Researcher: The target is the divalent-cation tolerance protein CutA from Thiotrichaceae: MNDTLLVVTTVPEQQIARNLAKAVLAENLAAYISIIPHAASIYKWQQDICETDEYLLLIKTQQSCYSRLQTFIRANRRYKRPNVIALPTTQGLPAYLGWIKESTQA

The starting binder is a nanobody, numbered sequentially along its chain: QVQLQESGGGLVQPGGSLRLSCAASGRIGSGDIVSWFRQAPGKEREFVATAIWGYNATFYADSVQGRFTVSRDNAKNTVYLQMNSLKPEDTAVYYCAIDRETSSGDEVEYWGQGTQVTVSS

The predicted pose of the binder on its target:
């Protein structure tokens, strides 16, 4: 129904998170980005359980921006697969959804 | 297919400057991630700087921030790395690389053969 996405990714360092967020906003590829420190990322890789401390980014954007946004995320994680997914939204305050659309470049 | 050729390396005194060039044989497309890496003897290859083709976005390793600048010449299909205030710790082979995402979502990397930079008094 609406074109708003919540994009979720993590990065290992605060400065990477801030630089990525500012670059994305400067290109109007997102309307709003929350950076949450102290994310314990726990996962299995090659039969080992790995644990890392990361920064979680919650990125509010629209569908037409996703491919370009993904490129920026990939640019900051060049030797590892990006851990990025996009979640569609089903509901939101109409004024807020409108603001996200106005704040991003289709 | 893209072939990359670095040039501009050499011997320079501490505090000096060099400009590296990375010429691409094929078109660099919008969204291509163009990066500089370096590898010192006995060390792992490390990230230096990146530019996203078609955007104003550039990113730098902390160790070079404020000293190195990435720039582009679209007409010459060439990426530059301006290195100022060089230090002995900057001594390495410098590589240019392009990371491109195909329509299927696969990532393809192209690498140059490298150019030596030596900072020595």
């Amino acid at each position: 129904m609406n074109d708003t996405l919540l994009v979720v990714t993590t990065v290992p360092e605060q400065q990477i998170a801030r630089n990525l967020a500012k670059a994305v906003l400067a290109e109007n590829l997102a309307a709003y980005i929350s950076i949450i420190p102290h994310a314990a990322s726990i996962y299995k890789w090659q039969q080992d359980i790995c644990e890392t401390d990361e920064y979680l980014l919650l990125i509010k954007t629209q569908q037409s921006c996703y491919s370009r946004l993904q490129t920026f995320i990939r640019a900051n994680r060049r030797y590892k697969r990006p851990n990025v997914i996009a979640l569609p939204t089903t509901q939101g305050l109409p004024a807020y959804l409108g603001w996200i659309k106005e704040s991003t470049q289709a | 297919q893209v072939q990359l050729q670095e040039s501009g390396g050499g011997l320079v005194q501490p505090g000096g400057s060099l400009r590296l060039s990375c010429a691409a044989s094929g078109r660099i497309g919008s969204g291509d991630i163009v990066s500089w890496f370096r590898q010192a003897p006995g060390k792992e290859r490390e990230f230096v700087a990146t530019a996203i083709w078609g955007y104003n976005a550039t990113f730098y390793a902390d160790s070079v921030q404020g000293r190195f600048t990435v720039s582009r010449d679209n007409a010459k299909n060439t990426v530059y790395l301006q290195m100022n205030s060089l230090k002995p710790e900057d001594t390495a082979v410098y590589y240019c690389a392009i990371d491109r995402e195909t329509s299927s979502g696969d990532e393809v990397e192209y690498w140059g053969q490298g150019t030596q930079v030596t900072v020595s008094s």

Where does it sit?

Modeller: The structures and outcomes here all come from computation, not laboratory measurement. The site spans the target's helical residues around Ala23, Glu27 and Arg68 to Ala75, and the loop that follows. The binder's CDR2 lies across Ala23, Glu27 and Phe72, while its acidic CDR3 faces Arg74.

Researcher: Each step edits the best design so far, initially this nanobody. What about glycine 31 to aspartate in CDR1, with aspartate 99 to leucine in CDR3?

Modeller: That is expected to hurt badly. Gly31 only grazes the target's Thr71, but Asp99 forms a salt bridge with its Arg74, which leucine cannot do. No reliable binding arrangement emerges, so the cause is uncertain.

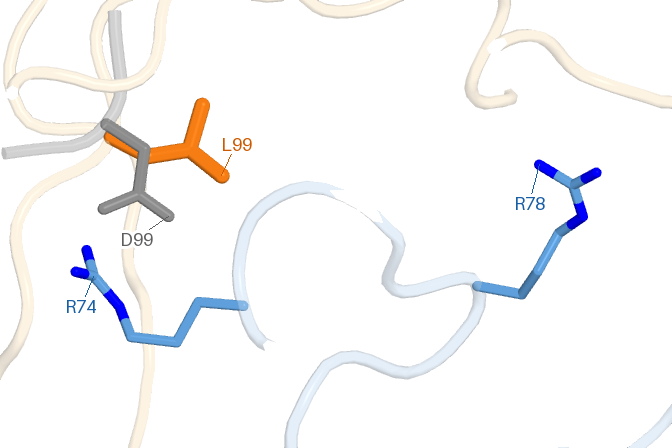
Aspartate 99 to leucine near Arg74 and Arg78, with the old side chain gray, the new one orange and target residues blue. Dashes in these pictures mark polar contacts in a single prediction; the discussion ignores those that don't recur across predictions.

Researcher: And tyrosine 55 to valine with phenylalanine 59 to tyrosine, both in CDR2?

Modeller: Predicted affinity falls sharply. Tyr55 rests against the target's Glu27, Arg68 and Phe72, and Phe59 against its Ala23 and Asn76. Valine has less reach and tyrosine adds a hydroxyl, but the variant cannot be placed with confidence.

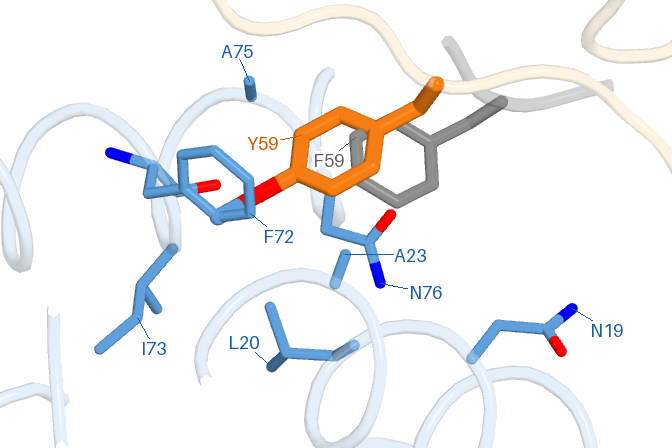
Phenylalanine 59 to tyrosine near the target's Leu20, Ala23, Phe72 and Asn76.

Researcher: Threonine 50 to glutamine and phenylalanine 59 to histidine, again in CDR2?

Modeller: These too are expected to reduce affinity greatly. Thr50 brushes the target's Ala75 and Arg78. Glutamine needs more room, and histidine makes the ring at 59 polar; either might explain why no dependable complex is modelled.

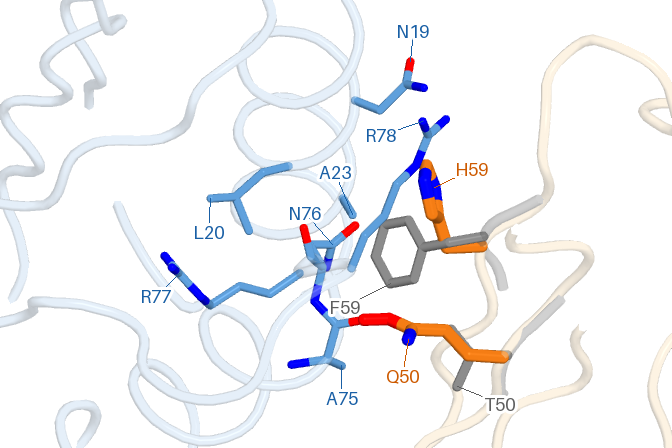
Threonine 50 to glutamine and phenylalanine 59 to histidine near the target's Ala23, Ala75 and Asn76.

Researcher: In CDR3, glutamate 101 to leucine and valine 108 to isoleucine?

Modeller: Expected affinity is about unchanged. Leucine replaces a salt bridge to the target's Arg74 with side-chain packing, apparently an even trade. Neither residue at 108 makes lasting contact. The starting design stays.

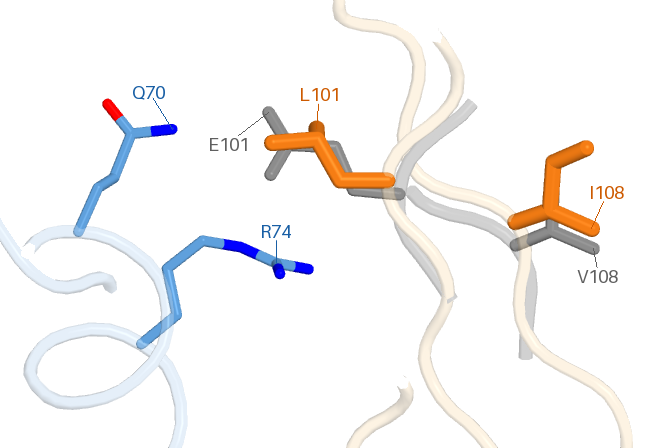
Glutamate 101 to leucine and valine 108 to isoleucine, with the target's Gln70 and Arg74.

Researcher: Serine 35 to glycine in CDR1, with threonine 50 to tyrosine?

Modeller: The pair is expected to hurt considerably. Tyr50 presses against the target's Ala75 and Asn76 and hydrogen bonds to their backbone. However, position 35 loses its faint touch on the target's Arg78, and the binder's Ile33 leaves Thr71. The large ring may displace its neighbours.

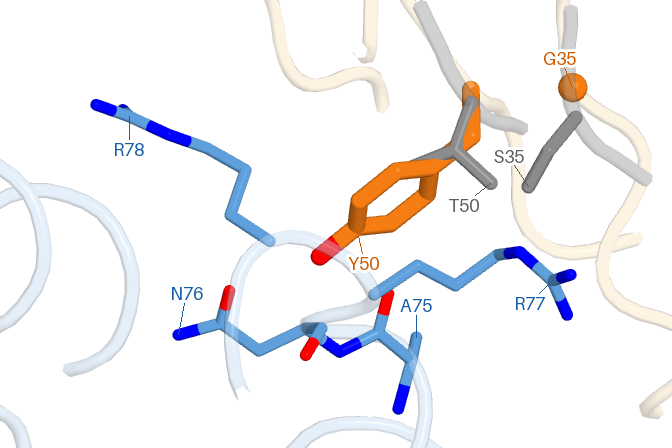
Serine 35 to glycine and threonine 50 to tyrosine near the target's Ala75 to Arg78.

Researcher: Alanine 57 to tryptophan in CDR2, with glutamate 107 to tyrosine and glutamate 109 to methionine in CDR3?

Modeller: Together they are expected to make little difference. Trp57 extends from the target's Phe72 to Ala23, Ala75 and Asn76. Tyr107 swaps the Arg74 salt bridge for a hydrogen bond to Gln70, and Met109 meets the target's Tyr79. But the binder shifts, losing its Asn56 bond to Glu27 and its Phe59 contact with Ala23. Gains and losses seem to cancel, and nothing is kept.

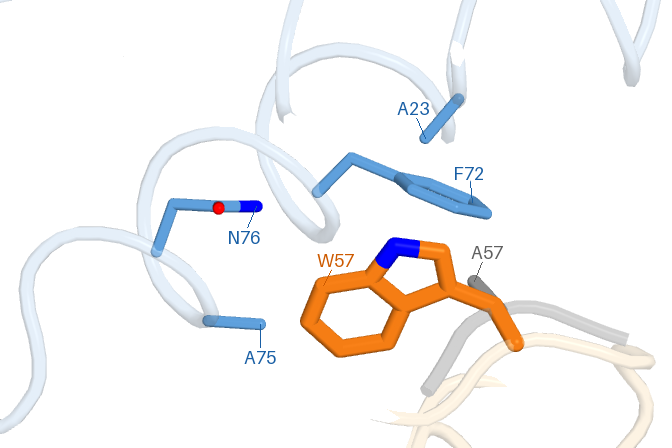
Alanine 57 to tryptophan beside the target's Ala23, Phe72, Ala75 and Asn76.

Researcher: Glycine 31 to aspartate, tyrosine 55 to aspartate and alanine 57 to glycine?

Modeller: This combination is expected to enhance affinity and becomes the best design so far. Asp31 gains a backbone hydrogen bond with the target's Arg74. Asp55 still touches Phe72 and forms a salt bridge with Arg68, which may outweigh repulsion from nearby Glu27. Gly57 nearly lets go of Phe72, while the binder's Asn56 makes a new hydrogen bond to Glu27 in place of its backbone one. No edit can be credited alone.

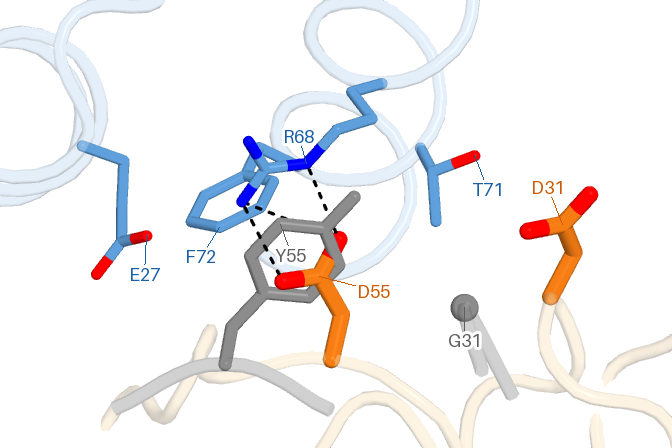
Tyrosine 55 to aspartate and glycine 31 to aspartate, with the target's Glu27, Arg68, Thr71 and Phe72.

Researcher: Threonine 50 to serine with glutamate 101 to leucine?

Modeller: They are expected to help, and both carry forward. Where threonine leans on the target's Ala75, the smaller serine hydrogen bonds to its backbone. Glu101 by now only skims Gln70 and Arg74, so leucine gains packing against Arg74 with little to surrender, although the binder's Glu107 loses its salt bridge there.

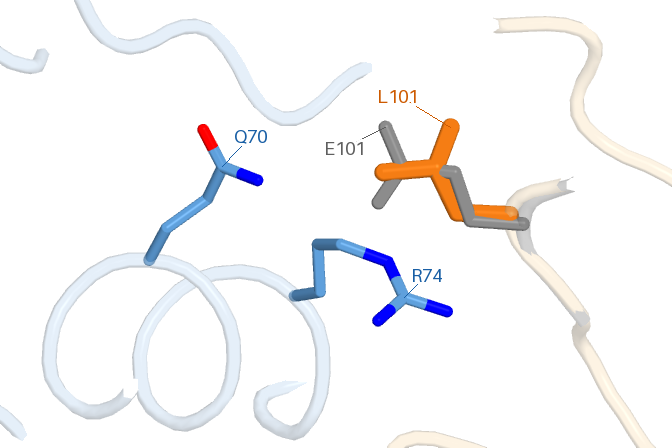
Glutamate 101 to leucine beside the target's Gln70 and Arg74.

Researcher: Serine 50 back to threonine, with phenylalanine 59 to histidine?

Modeller: A large drop in affinity is expected. The hydrogen bond to the target's Ala75 disappears. Phe59 covers Leu20, Ala23, Ala75 and Asn76, whereas histidine only brushes Asn76 and Arg78. That largely nonpolar patch probably suits a polar ring poorly.

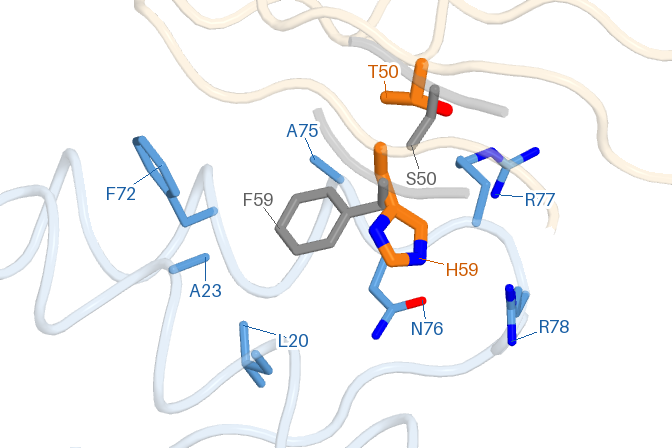
Serine 50 to threonine and phenylalanine 59 to histidine near the target's Leu20, Ala23, Ala75 and Asn76.

Researcher: Glycine 57 to valine and leucine 101 to tyrosine?

Modeller: These are expected to hurt a great deal. Val57 gains contact with the target's Glu27 and Phe72, and Tyr101 stays against Arg74. Yet the binder's Asp31 and Asn56 lose their hydrogen bonds, and Asp55 leaves Phe72. Bulk at 57 is an incomplete explanation, since tryptophan was tolerated in an earlier setting.

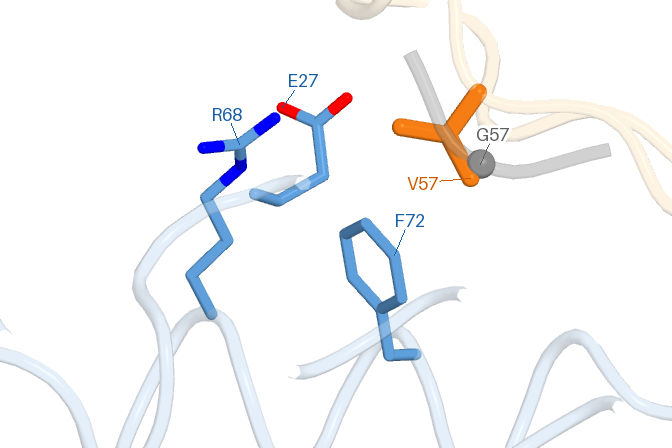
Glycine 57 to valine near the target's Glu27, Arg68 and Phe72.

Researcher: Alanine 97 to asparagine and aspartate 99 to leucine, both in CDR3?

Modeller: The edits are expected to enhance affinity, giving a new best design so far. Asn97 hydrogen bonds to the target's Arg77, where alanine has no steady contact. Leu99 gives up salt bridges to Arg74 and Arg77 and a backbone bond to Arg74, but stays against Arg77. The binder's Ser35 and Phe37 also engage Arg77, and Glu107 regains Arg74. This support may explain why Leu99 fares better than in the first step.

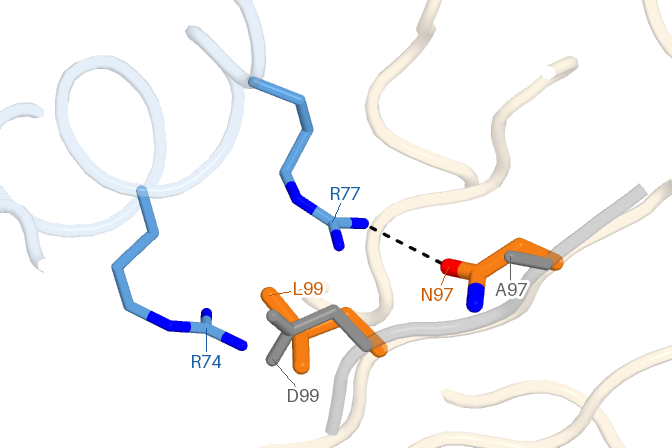
Alanine 97 to asparagine and aspartate 99 to leucine near the target's Arg74 and Arg77.

Researcher: Aspartate 31 to serine with serine 50 to arginine?

Modeller: They are expected to reduce affinity severely, and no trustworthy placement results. The old residues hydrogen bond to the target's Arg74 and Ala75, respectively. A long, positive side chain at 50 plausibly fits badly beside this arginine-rich stretch.

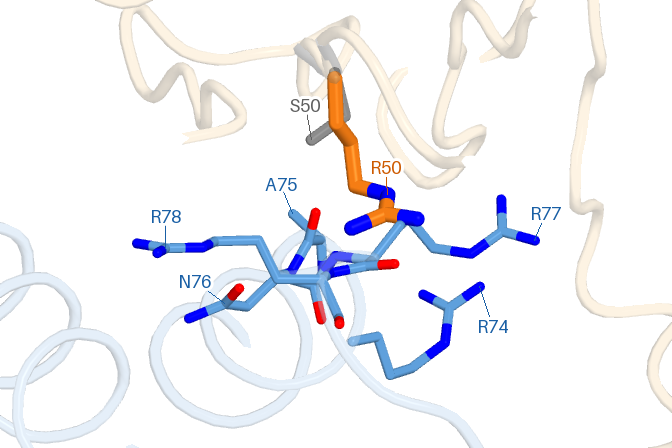
Serine 50 to arginine, laid onto the earlier design's pose, near the target's Arg74 to Arg78.

Researcher: Aspartate 55 to tryptophan and leucine 99 to threonine?

Modeller: Expected affinity is much lower. Trp55 spreads over the target's Leu29, Arg68, Thr71 and Phe72 but forfeits the salt bridge. Thr99 trades packing for a hydrogen bond with Arg77, while the binder's Ile33 and Ser35 lose that arginine and Asp31 loses its Arg74 bond. Broader coverage apparently cannot compensate.

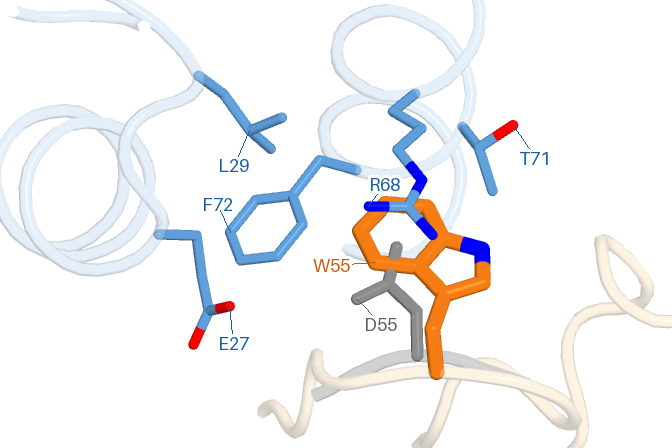
Aspartate 55 to tryptophan among the target's Glu27, Leu29, Arg68, Thr71 and Phe72.

Researcher: Aspartate 31 to arginine, aspartate 55 to tyrosine and asparagine 97 to alanine?

Modeller: The trio is expected to hurt heavily. Arg31 bonds to the target's Ser67 instead of Arg74, and Tyr55 touches Arg68 without a salt bridge. Arg77 loses the binder's residues 33, 35 and 97, though it gains Glu107. Making the binder more positive probably also works against it here.

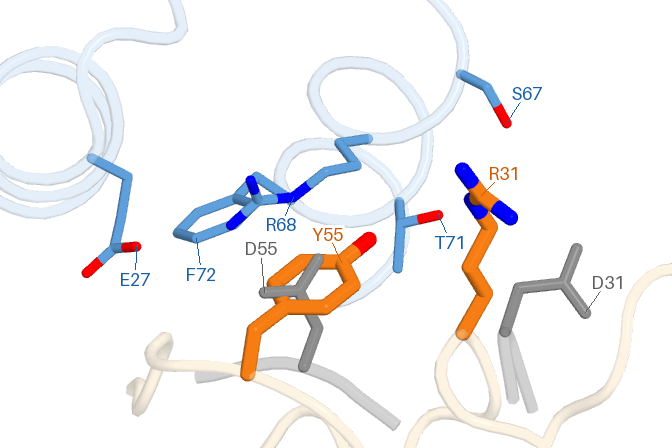
Aspartate 31 to arginine and aspartate 55 to tyrosine near the target's Ser67, Arg68 and Phe72.

Researcher: In CDR2, isoleucine 52 to threonine and phenylalanine 59 to leucine?

Modeller: A steep loss of affinity is expected, with no convincing complex. Ile52 covers the target's Thr71, Phe72 and Ala75, and Phe59 spans Leu20, Ala23, Phe72, Ala75 and Asn76. Shrinking both probably hollows out the hydrophobic centre.

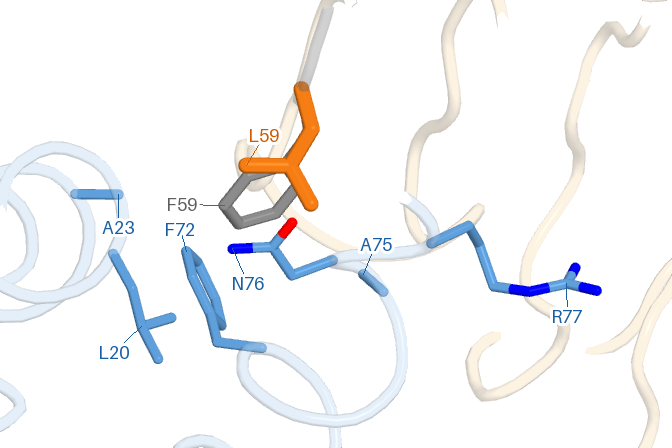
Phenylalanine 59 to leucine, laid onto the earlier design's pose, near the target's Leu20, Ala23 and Phe72.

Researcher: Phenylalanine 59 to isoleucine, with arginine 100 to serine in CDR3?

Modeller: This is expected to reduce affinity substantially. Ile59 keeps the target's Phe72, Ala75 and Asn76 but misses Leu20 and Ala23, suggesting that the ring's reach matters. Position 100 loses only a glancing contact with Arg74. The binder gains hydrogen bonds through Tyr60 and Asp62, but loses the one from Asn56 to Glu27.

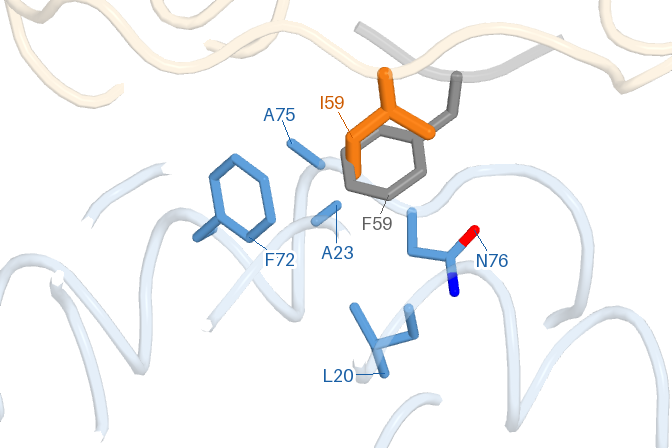
Phenylalanine 59 to isoleucine near the target's Leu20, Ala23, Phe72, Ala75 and Asn76.

Researcher: Asparagine 56 to tryptophan in CDR2, with leucine 101 to arginine?

Modeller: The two are expected to hurt markedly. Trp56 abandons the hydrogen bond to the target's Glu27 and finds no stable partner. Arg101 replaces packing against Arg74 with a nearby positive charge, which probably repels it. The binder's Phe59 also slips off Ala23.

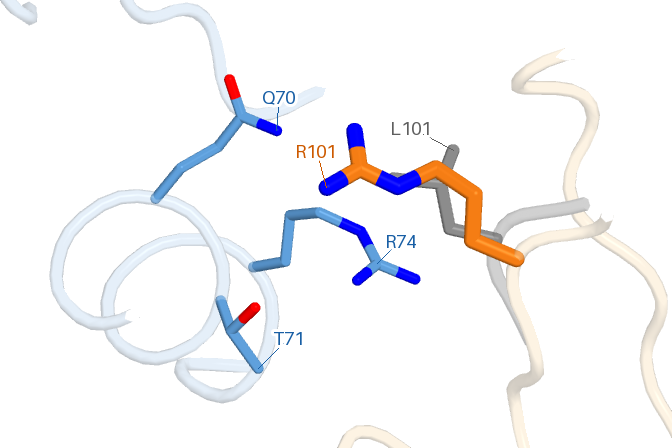
Leucine 101 to arginine near the target's Gln70, Thr71 and Arg74.

Researcher: Serine 35 to aspartate and serine 50 to alanine?

Modeller: They are expected to reduce affinity, though less drastically. Asp35 turns a hydrogen bond with the target's Arg77 into a salt bridge, but the binder's Ile33 loses that arginine. Ala50 lacks the hydroxyl that bonds to Ala75. The new charge pair seemingly does not cover these losses.

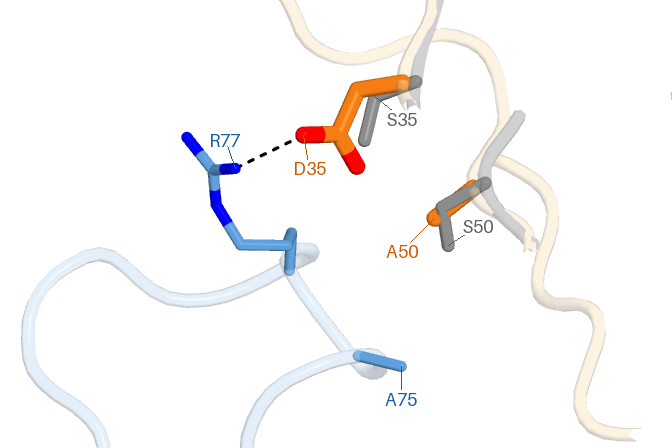
Serine 35 to aspartate and serine 50 to alanine beside the target's Ala75 and Arg77.

Researcher: Which design is best overall?

Modeller: The one carrying Asp31, Ser50, Asp55, Gly57, Asn97, Leu99 and Leu101. Its interface is confidently modelled, and its predicted affinity is far above the start: QVQLQESGGGLVQPGGSLRLSCAASGRIGSDDIVSWFRQAPGKEREFVASAIWGDNGTFYADSVQGRFTVSRDNAKNTVYLQMNSLKPEDTAVYYCNILRLTSSGDEVEYWGQGTQVTVSS

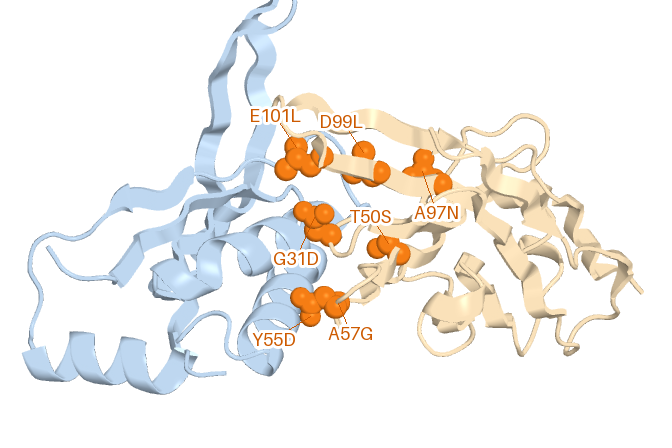
The whole final complex, with the target pale blue, the binder pale orange and side chains that differ from the start as orange spheres.

Researcher: What does this target want from a binder?

Modeller: The predictions favor a hydrophobic centre with polar anchors around it, though the edits came in groups, so individual roles are inferred. The binder's Ile33, Ile52 and Phe59 cover the target's helical surface around Ala75, and every variant replacing Phe59 fares much worse. Position 50 suits a small hydroxyl for the backbone of Ala75. At the edge, Asp55 pairs with the target's Arg68, and Asn56 bonds to its Glu27.

The target's arginines suit mixed chemistry. Arg74 takes the binder's Asp31, Leu101 and Glu107. Arg77 takes hydrogen bonds from Ser35 and Asn97, a salt bridge from Glu109 and nonpolar cover from Ile33, Phe37, Phe47 and Leu99. Arg78 pairs with Asp62.

The predictions argue against long or bulky residues at 50, added arginines at 31, 50 or 101, and edits that gain local contact while loosening these anchors.